Mutating an antibody Fv against phosphoribosyl-ATP pyrophosphatase

The target was phosphoribosyl-ATP pyrophosphatase from Clostridium tetani (its residues carry no prefix): MEVNKLIEELVEVIKDRKNDIIFSYLFEEESDKILKKIGEKSSEVIIACKNASKEEQVHEISDLIYNLMVLMMKQNIEIENVIEELGKRRNMTLNKKSTKSVYPSIH

Starting Fv (heavy chain H:, light chain L:, each numbered sequentially): VH: EVQLVQSGAEVKKPGESLKISCKGSGYTSTKYLVGWVRQMPGKGLEWMGIINPENSDKRYSPSFQGQVTISADKSITTAYLQWSSLKASDTAMYYCARFVLEGGIVLYHWGQGTLVTVSS VL: DIVMTQTPLSSPVTLGQPASISCRSSQSLLDLLEDNQLYWLQQRPGQPPRLLIYEASNRASGVPDRFSGSGAGTDFTLKISRVEAEDVGVYYCMQFYPTPVTFGGGTKVEIK

The predicted pose of the binder on its target:
């Protein structure tokens, strides 16, 4: 689980840094900065998908995912909560459509 | 206008105690950090430590751990730097600095300095 | 501790000519939000330090546009495009976090 491993590593970095008095202060007061970055990165993904190479699109998508991970840790949202929500949606999609033929064509 | 006003210059003898102050005014934020910086005569800046007055959490530079005490009284917006027993090598200018984060920008304000002279 | 290495130690400059000051950190100063936590201070003779540049490249309020900061990661530069008499003093780079906060050794700018 590469994504879960990355989230776990980021959580450990934040735990170590929360003992730093300056980092703790900045992290607690940086709420608006994180939210602004989410908006900016979302716009960059849209622009890249309409105007840029696949390599640039991957870069911008990765930046958005990274900043969402930071936001989740700020808000005490665990990756398991997100996975459970996505799992509910997957079950609803499978109930409407029972084909698995899409998988080979995505690669 | 944001102001940090430090207590006046001090002339002391080795072995005496001293407590200097840094009082803030003119700002609306209630959440900030206060740091202390030493500047020995003709030398650069040295960070001594920092305090969060809201919860009294504090950290010292390793060079100053056990040498000084940093404290704050949030009810009067004042931070303190204290020695229990001064040495001649404590002769220096001491600055306080305030760190405030508003709108994602770190605002950094400095006091005017307190000259401490320790000689026999 | 993060070591901040500042060059040159002294920068005598003719009025109206540019000055450039370098600061290198022993570790990257990027934070979790990819902002560089590098600050430039000016200390005029007989005065306390004052903030010039925050987060590597942003001018503080009231700082003239002849001052500019650049760089990222471990290498940072402060430039004064045209040195004026009031720019005489010592300039420090400062790493704000993690603790302990550390300063460069300072660069004395003076008119020759």
């Amino acid at each position: 689980m590469e994504v879960n491993k990355l989230i776990e590593e980021l959580v450990e970095v934040i735990k170590d840094r929360k003992n730093d008095i300056i980092f703790s202060y900045l992290f607690e007061e940086e709420s608006d900065k994180i939210l602004k970055k989410i908006g900016e990165k979302s716009s960059e993904v849209i622009i890249a998908c309409k105007n840029a190479s696949k390599e640039e699109q991957v870069h911008e998508i990765s930046d958005l995912i990274y900043n969402l991970m930071v936001l989740m840790m700020k808000q005490n949202i665990e990756i398991e909560n997100v996975i459970e929500e996505l799992g509910k949606r997957r079950n609803m999609t499978l109930n409407k459509k029972s084909t698995k033929s899409v998988y080979p064509s995505i690669h | 206008e944001v102001q940090l006003v430090q207590s006046g210059a001090e002339v002391k003898k080795p072995g005496e105690s001293l407590k200097i102050s840094c009082k803030g005014s003119g700002y609306t934020s209630t959440k900030y950090l206060v740091g202390w910086v030493r500047q020995m005569p003709g030398k650069g800046l040295e960070w001594m430590g920092i305090i969060n007055p809201e919860n009294s959490d504090k950290r010292y530079s390793p060079s100053f751990q056990g040498q000084v005490t940093i404290s704050a009284d949030k009810s009067i917006t004042t931070a303190y730097l204290q020695w229990s027993s001064l040495k001649a090598s404590d002769t220096a200018m001491y600055y306080c600095a305030r760190f405030v984060l508003e709108g994602g920008i770190v605002l950094y304000h400095w006091g005017q300095g307190t000259l401490v002279t320790v000689s026999s | 501790d993060i070591v901040m290495t500042q060059t040159p130690l002294s920068s005598p400059v003719t009025l109206g000519q540019p000055a450039s000051i370098s600061c290198r950190s022993s570790q990257s100063l990027l934070d979790l939000l990819e902002d560089n936590q590098l600050y430039w201070l000016q200390q005029r003779p007989g005065q306390p330090p004052r903030l010039l540049i925050y987060e590597a490249s942003n001018r503080a309020s009231g700082v003239p546009d002849r001052f500019s900061g650049s760089g990222a990661g471990t290498d940072f530069t402060l430039k004064i495009s045209r040195v004026e008499a009031e720019d005489v003093g010592v300039y420090y780079c400062m790493q704000f976090y993690p603790t302990p906060v550390t300063f460069g050794g300072g660069t004395k700018v003076e008119i020759k």

All structures and binding effects here were computed, and none was measured.

1. L:Tyr97Phe probably made no difference to predicted binding, so the starting Fv remained the parent sequence. This CDR-L3 tyrosine had hydrogen-bonded to Arg17 and rested against Ile22, Phe23 and Leu26. Phenylalanine, lacking the hydroxyl, lost the bond and lay against Arg17, Asp20 and Phe23, which suggested that the ring alone was enough.

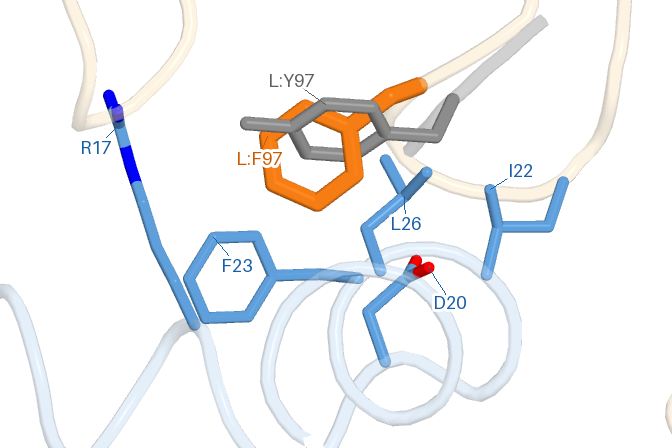
L:Tyr97Phe, with the old side chain in gray, the new one in orange, and target residues Arg17, Asp20, Ile22, Phe23 and Leu26 in blue. These views use one predicted model apiece and draw its polar contacts as dashes; the text goes by what most predictions agree on, which may be fewer bonds.

2. H:Val100Ile seemed to leave predicted affinity where it was, and was not kept. Both side chains only grazed Tyr25 from CDR-H3. H:Leu101 lost its packing on Tyr25 and H:Asn52 lost Ile21, while new contacts with Glu29 and Val70 may have compensated.

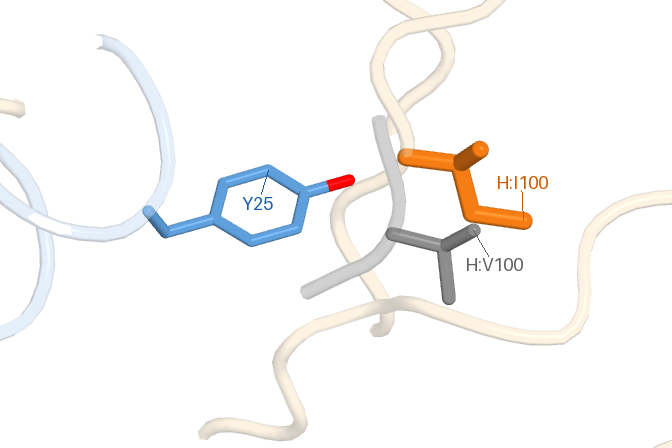
H:Val100Ile beside target Tyr25.

3. According to the prediction, the L:Phe96Tyr variant bound worse than the parent sequence, and it was dropped. The CDR-L3 phenylalanine had sat against Ile22 and Leu26. Burying a hydroxyl among such nonpolar side chains could be costly, but the variant gave no reliable structure in which to check that.

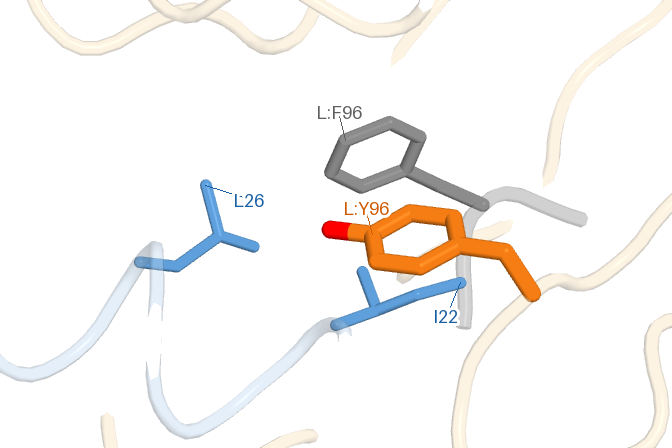
L:Phe96Tyr with target Ile22 and Leu26.

4. H:Val100Leu, H:Leu101Lys and H:Leu107Pro, all in CDR-H3, together weakened predicted binding and were discarded. H:Leu101 had made a backbone hydrogen bond to Tyr25 and touched Tyr25, Leu26, Glu29 and Glu30, whereas the other two positions had little or no contact. The variant could not be placed on the target with confidence. Losing the leucine's packing was one plausible cause, and distortion of the loop by proline another.

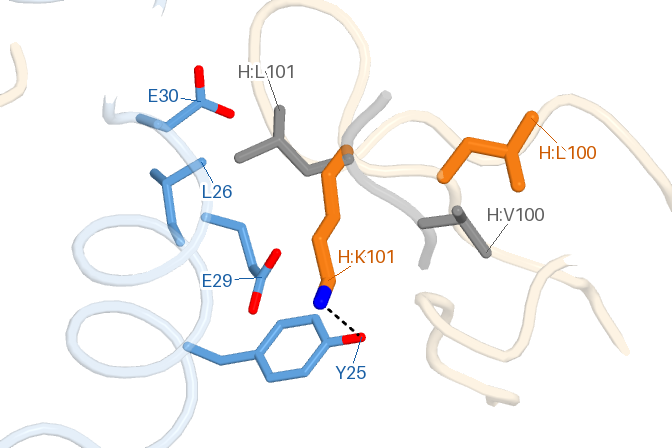
H:Leu101Lys and H:Val100Leu with target Tyr25, Leu26, Glu29 and Glu30.

5. My guess from the modelling was that H:Lys31Asp, L:Leu33Phe and L:Tyr97Phe left binding unchanged, and none was carried forward. In CDR-H1, H:Asp31 kept the backbone bond to Tyr25 but replaced a salt bridge to Glu29 with a pairing of like charges. In CDR-L1, L:Phe33 kept the backbone bond to Lys37, while its packing shifted from Ile34 and Lys37 toward Phe23, Phe27 and Glu30. L:Phe97 behaved as before. The new aromatic contacts may have offset the poorer electrostatics.

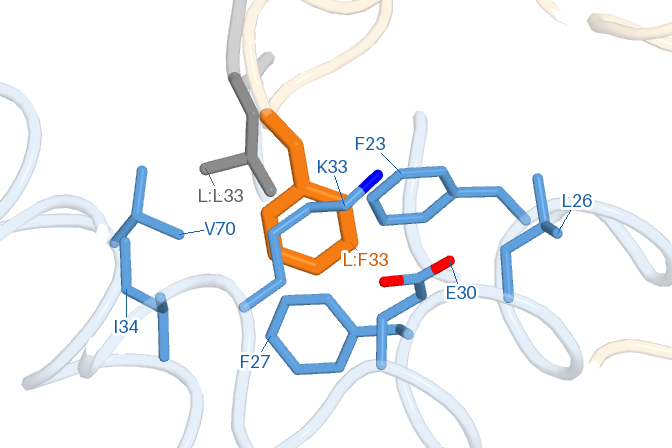
L:Leu33Phe among target residues including Phe23, Phe27, Glu30, Lys33 and Ile34.

6. The H:Gly103Glu variant's predicted affinity increased, and it became the parent sequence. Neither residue made a lasting target contact from this CDR-H3 position. Elsewhere, H:Lys31 gained packing on Glu29 and L:Asp35 came near the like-charged Glu30, so the contacts offered no clear explanation. Replacing a flexible glycine might have steadied the loop.

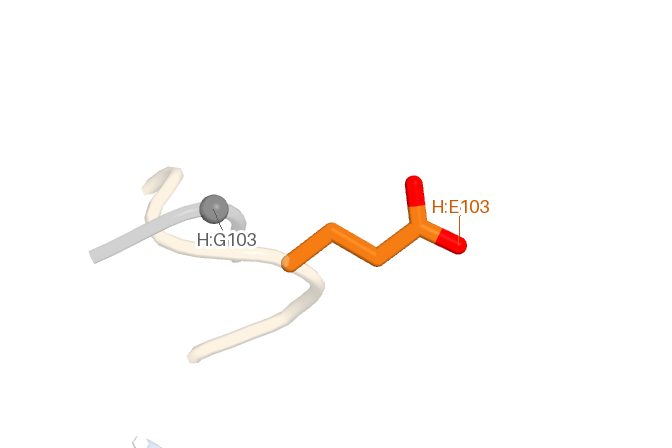
H:Gly103Glu, with no target residue near enough to be drawn.

7. L:Leu32Phe probably had no effect on modelled binding, and the parent sequence stayed. The CDR-L1 leucine had nestled against Ile14, Arg17 and Phe23, with a backbone hydrogen bond to Tyr66. The larger ring gave up that bond and Phe23 but added packing on Val13 and Tyr66, apparently an even trade.

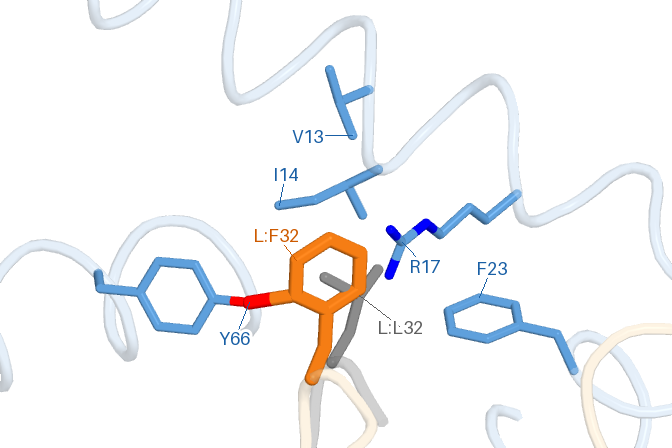
L:Leu32Phe with target Val13, Ile14, Arg17, Phe23 and Tyr66.

8. H:Arg59Ser appeared to leave computed affinity about level, and was not adopted. The CDR-H2 arginine had hydrogen-bonded to the Asn19 backbone and leaned on Ile21, which the short serine scarcely reached. Meanwhile, H:Ile105 took over from H:Phe99 against Tyr25 and Leu26. Either the arginine contributed little or the rearrangement covered its loss.

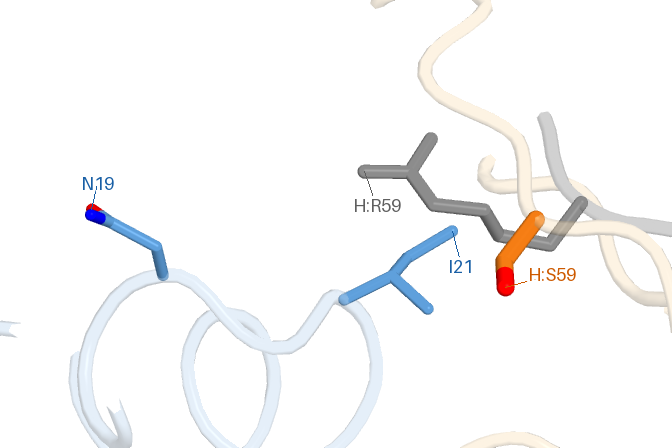
H:Arg59Ser with target Asn19 and Ile21.

9. The L:Glu34Asp variant was predicted to bind worse than the parent sequence and was set aside. This CDR-L1 residue kept its salt bridge to Lys41, gained packing on Lys37 and moved clear of the like-charged Asp63, none of which explained a loss. Perhaps the shorter side chain pulled the Fv into a poorer fit, since contacts shifted as far away as H:Leu101, which lost Glu29.

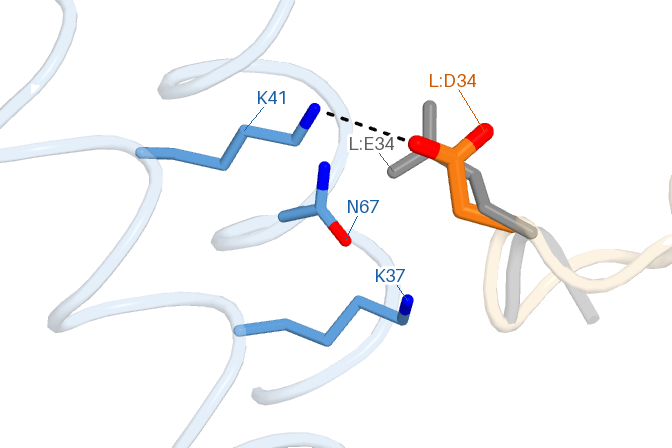
L:Glu34Asp with target Lys37, Lys41 and Asn67.

10. H:Arg59Val, L:Leu32Met and L:Thr99Tyr together greatly weakened predicted binding and were rejected. No dependable complex emerged to show what became of the old contacts. I suspected the CDR-L3 change most: L:Thr99 had hydrogen-bonded to Asp20 through both backbone and side chain while fitting against Ile22, an arrangement a bulky tyrosine would struggle to copy. The other two positions had each tolerated a different substitution, although that did not clear valine or methionine.

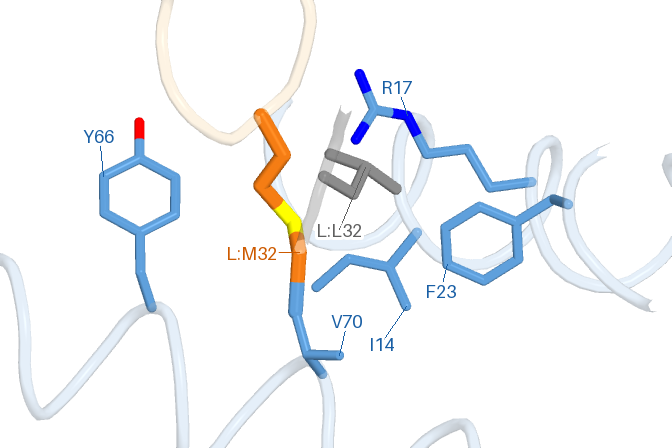
L:Leu32Met with target Ile14, Arg17, Phe23, Tyr66 and Val70.

11. My reading of the prediction was that H:Phe99Tyr, H:Glu103Asp and L:Pro98Gln strengthened binding, and all three entered the parent sequence. H:Tyr99 preserved the CDR-H3 ring's contact with Tyr25 and Leu26, while H:Asp103 came near Asp32, hardly an attractive pairing. In CDR-L3, proline had brushed Asp20, and glutamine also lightly touched Arg17 and Ile22. Its neighbor L:Tyr97 gained a backbone bond to Arg17, possibly because removing proline freed the loop, and L:Gln37 reached Leu26. No single mutation could be credited.

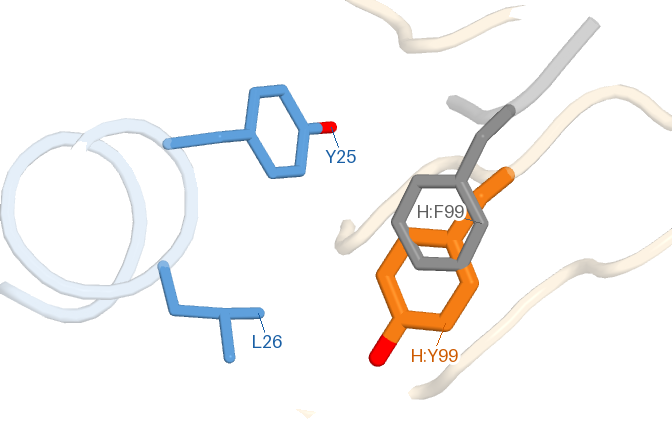
H:Phe99Tyr with target Tyr25 and Leu26.

12. With H:Pro53Met, H:Leu101Asp and H:Ile105Arg, computed affinity decreased, and the parent sequence stood. The CDR-H2 position H:53 and the CDR-H3 position H:105 had no stable target contact before or after. H:Asp101, however, lost the leucine's backbone bond to Tyr25 and its packing on Tyr25, Glu29 and Glu30, and put a negative charge beside Glu29. That was the likeliest cause, though it was not tested alone.

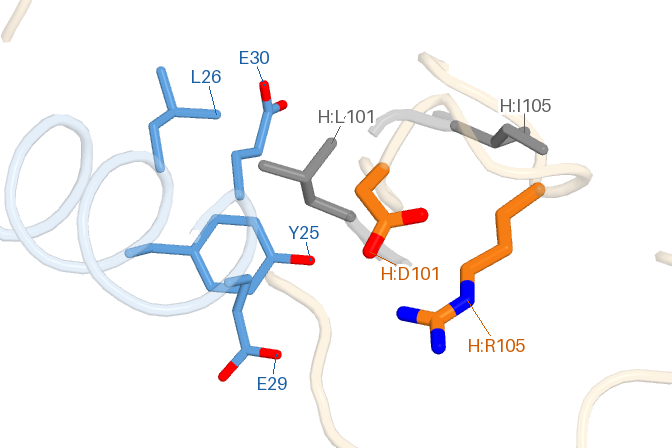
H:Leu101Asp and H:Ile105Arg with target Tyr25, Leu26, Glu29 and Glu30.

13. L:Phe96Trp was predicted to improve binding slightly, and it joined the parent sequence. Both rings rested on Ile22, and L:Gln37 lost its contact with Leu26, so no new partner accounted for the gain. The broader indole may have covered Ile22 better without presenting a hydroxyl as tyrosine had.

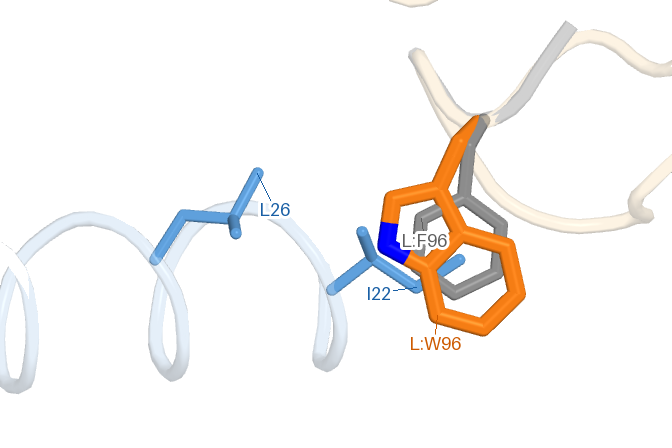
L:Phe96Trp with target Ile22 and Leu26.

14. It seemed that H:Tyr32Phe, H:Glu102Lys and the reversion L:Trp96Phe left predicted affinity where it was, so none was retained. Either ring at H:32 in CDR-H1 only skimmed Tyr25, neither charge at H:102 in CDR-H3 engaged the target steadily, and L:Phe96 still met Ile22. Tryptophan's advantage was presumably too small to show or was balanced by the other mutations.

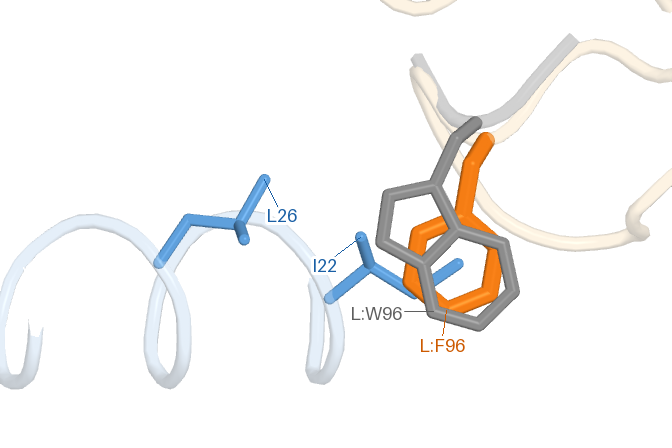
L:Trp96Phe with target Ile22 and Leu26.

15. According to the prediction, the L:Gln98Asp variant bound much like the parent sequence, and glutamine stayed. In place of light contacts with Arg17, Asp20 and Ile22, aspartate formed a salt bridge to Arg17 but also sat close to Asp20. The attraction and repulsion plausibly cancelled.

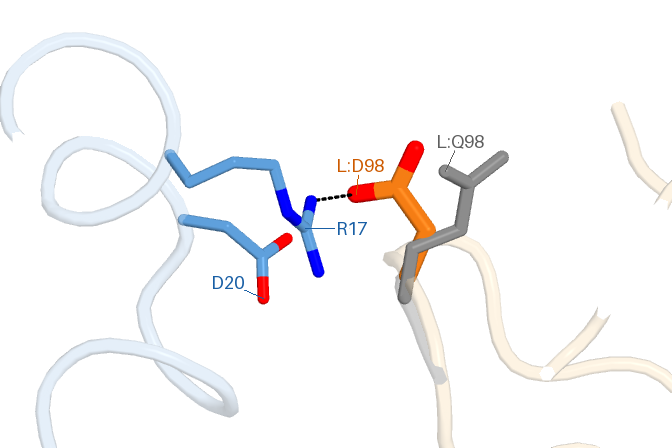
L:Gln98Asp with target Arg17 and Asp20.

The best design overall carried H:Phe99Tyr, H:Gly103Asp, L:Phe96Trp and L:Pro98Gln. It was predicted to bind far better than the starting Fv, with moderate confidence in the modelled interface.

Final sequence: VH: EVQLVQSGAEVKKPGESLKISCKGSGYTSTKYLVGWVRQMPGKGLEWMGIINPENSDKRYSPSFQGQVTISADKSITTAYLQWSSLKASDTAMYYCARYVLEDGIVLYHWGQGTLVTVSS VL: DIVMTQTPLSSPVTLGQPASISCRSSQSLLDLLEDNQLYWLQQRPGQPPRLLIYEASNRASGVPDRFSGSGAGTDFTLKISRVEAEDVGVYYCMQWYQTPVTFGGGTKVEIK

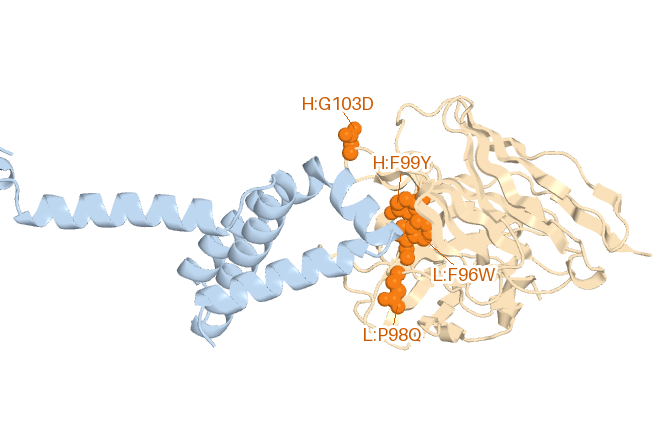
The final complex, with the target in pale blue, the Fv in pale orange, and side chains that differ from the start as orange spheres.

The predictions favored nonpolar and aromatic side chains over the target's helical stretch from Ile21 to Phe27. H:Leu33 and H:Ile50 covered Ile21 and Ile22, H:Tyr99 lay on Tyr25 and Leu26, and L:Leu32 and L:Leu33 met Phe23. Tryptophan or phenylalanine suited L:96, while L:32 and L:97 both accepted phenylalanine. Around this patch, the best design retained hydrogen bonds from L:Thr99 to Asp20 and from H:Leu101 to Tyr25, along with salt bridges from L:Asp35 to Lys33 and Lys37 and from L:Glu55 to Lys33.

The predictions also favored an acidic residue over glycine at H:103, for reasons the contacts left open, and glutamate over aspartate at L:34. H:Tyr99 and L:Gln98 were supported only as part of a group. Tyrosine at L:96 was disfavored on its own. Charged residues at H:101 and a bulky ring at L:99 also looked best avoided, although that evidence came only from combined mutations.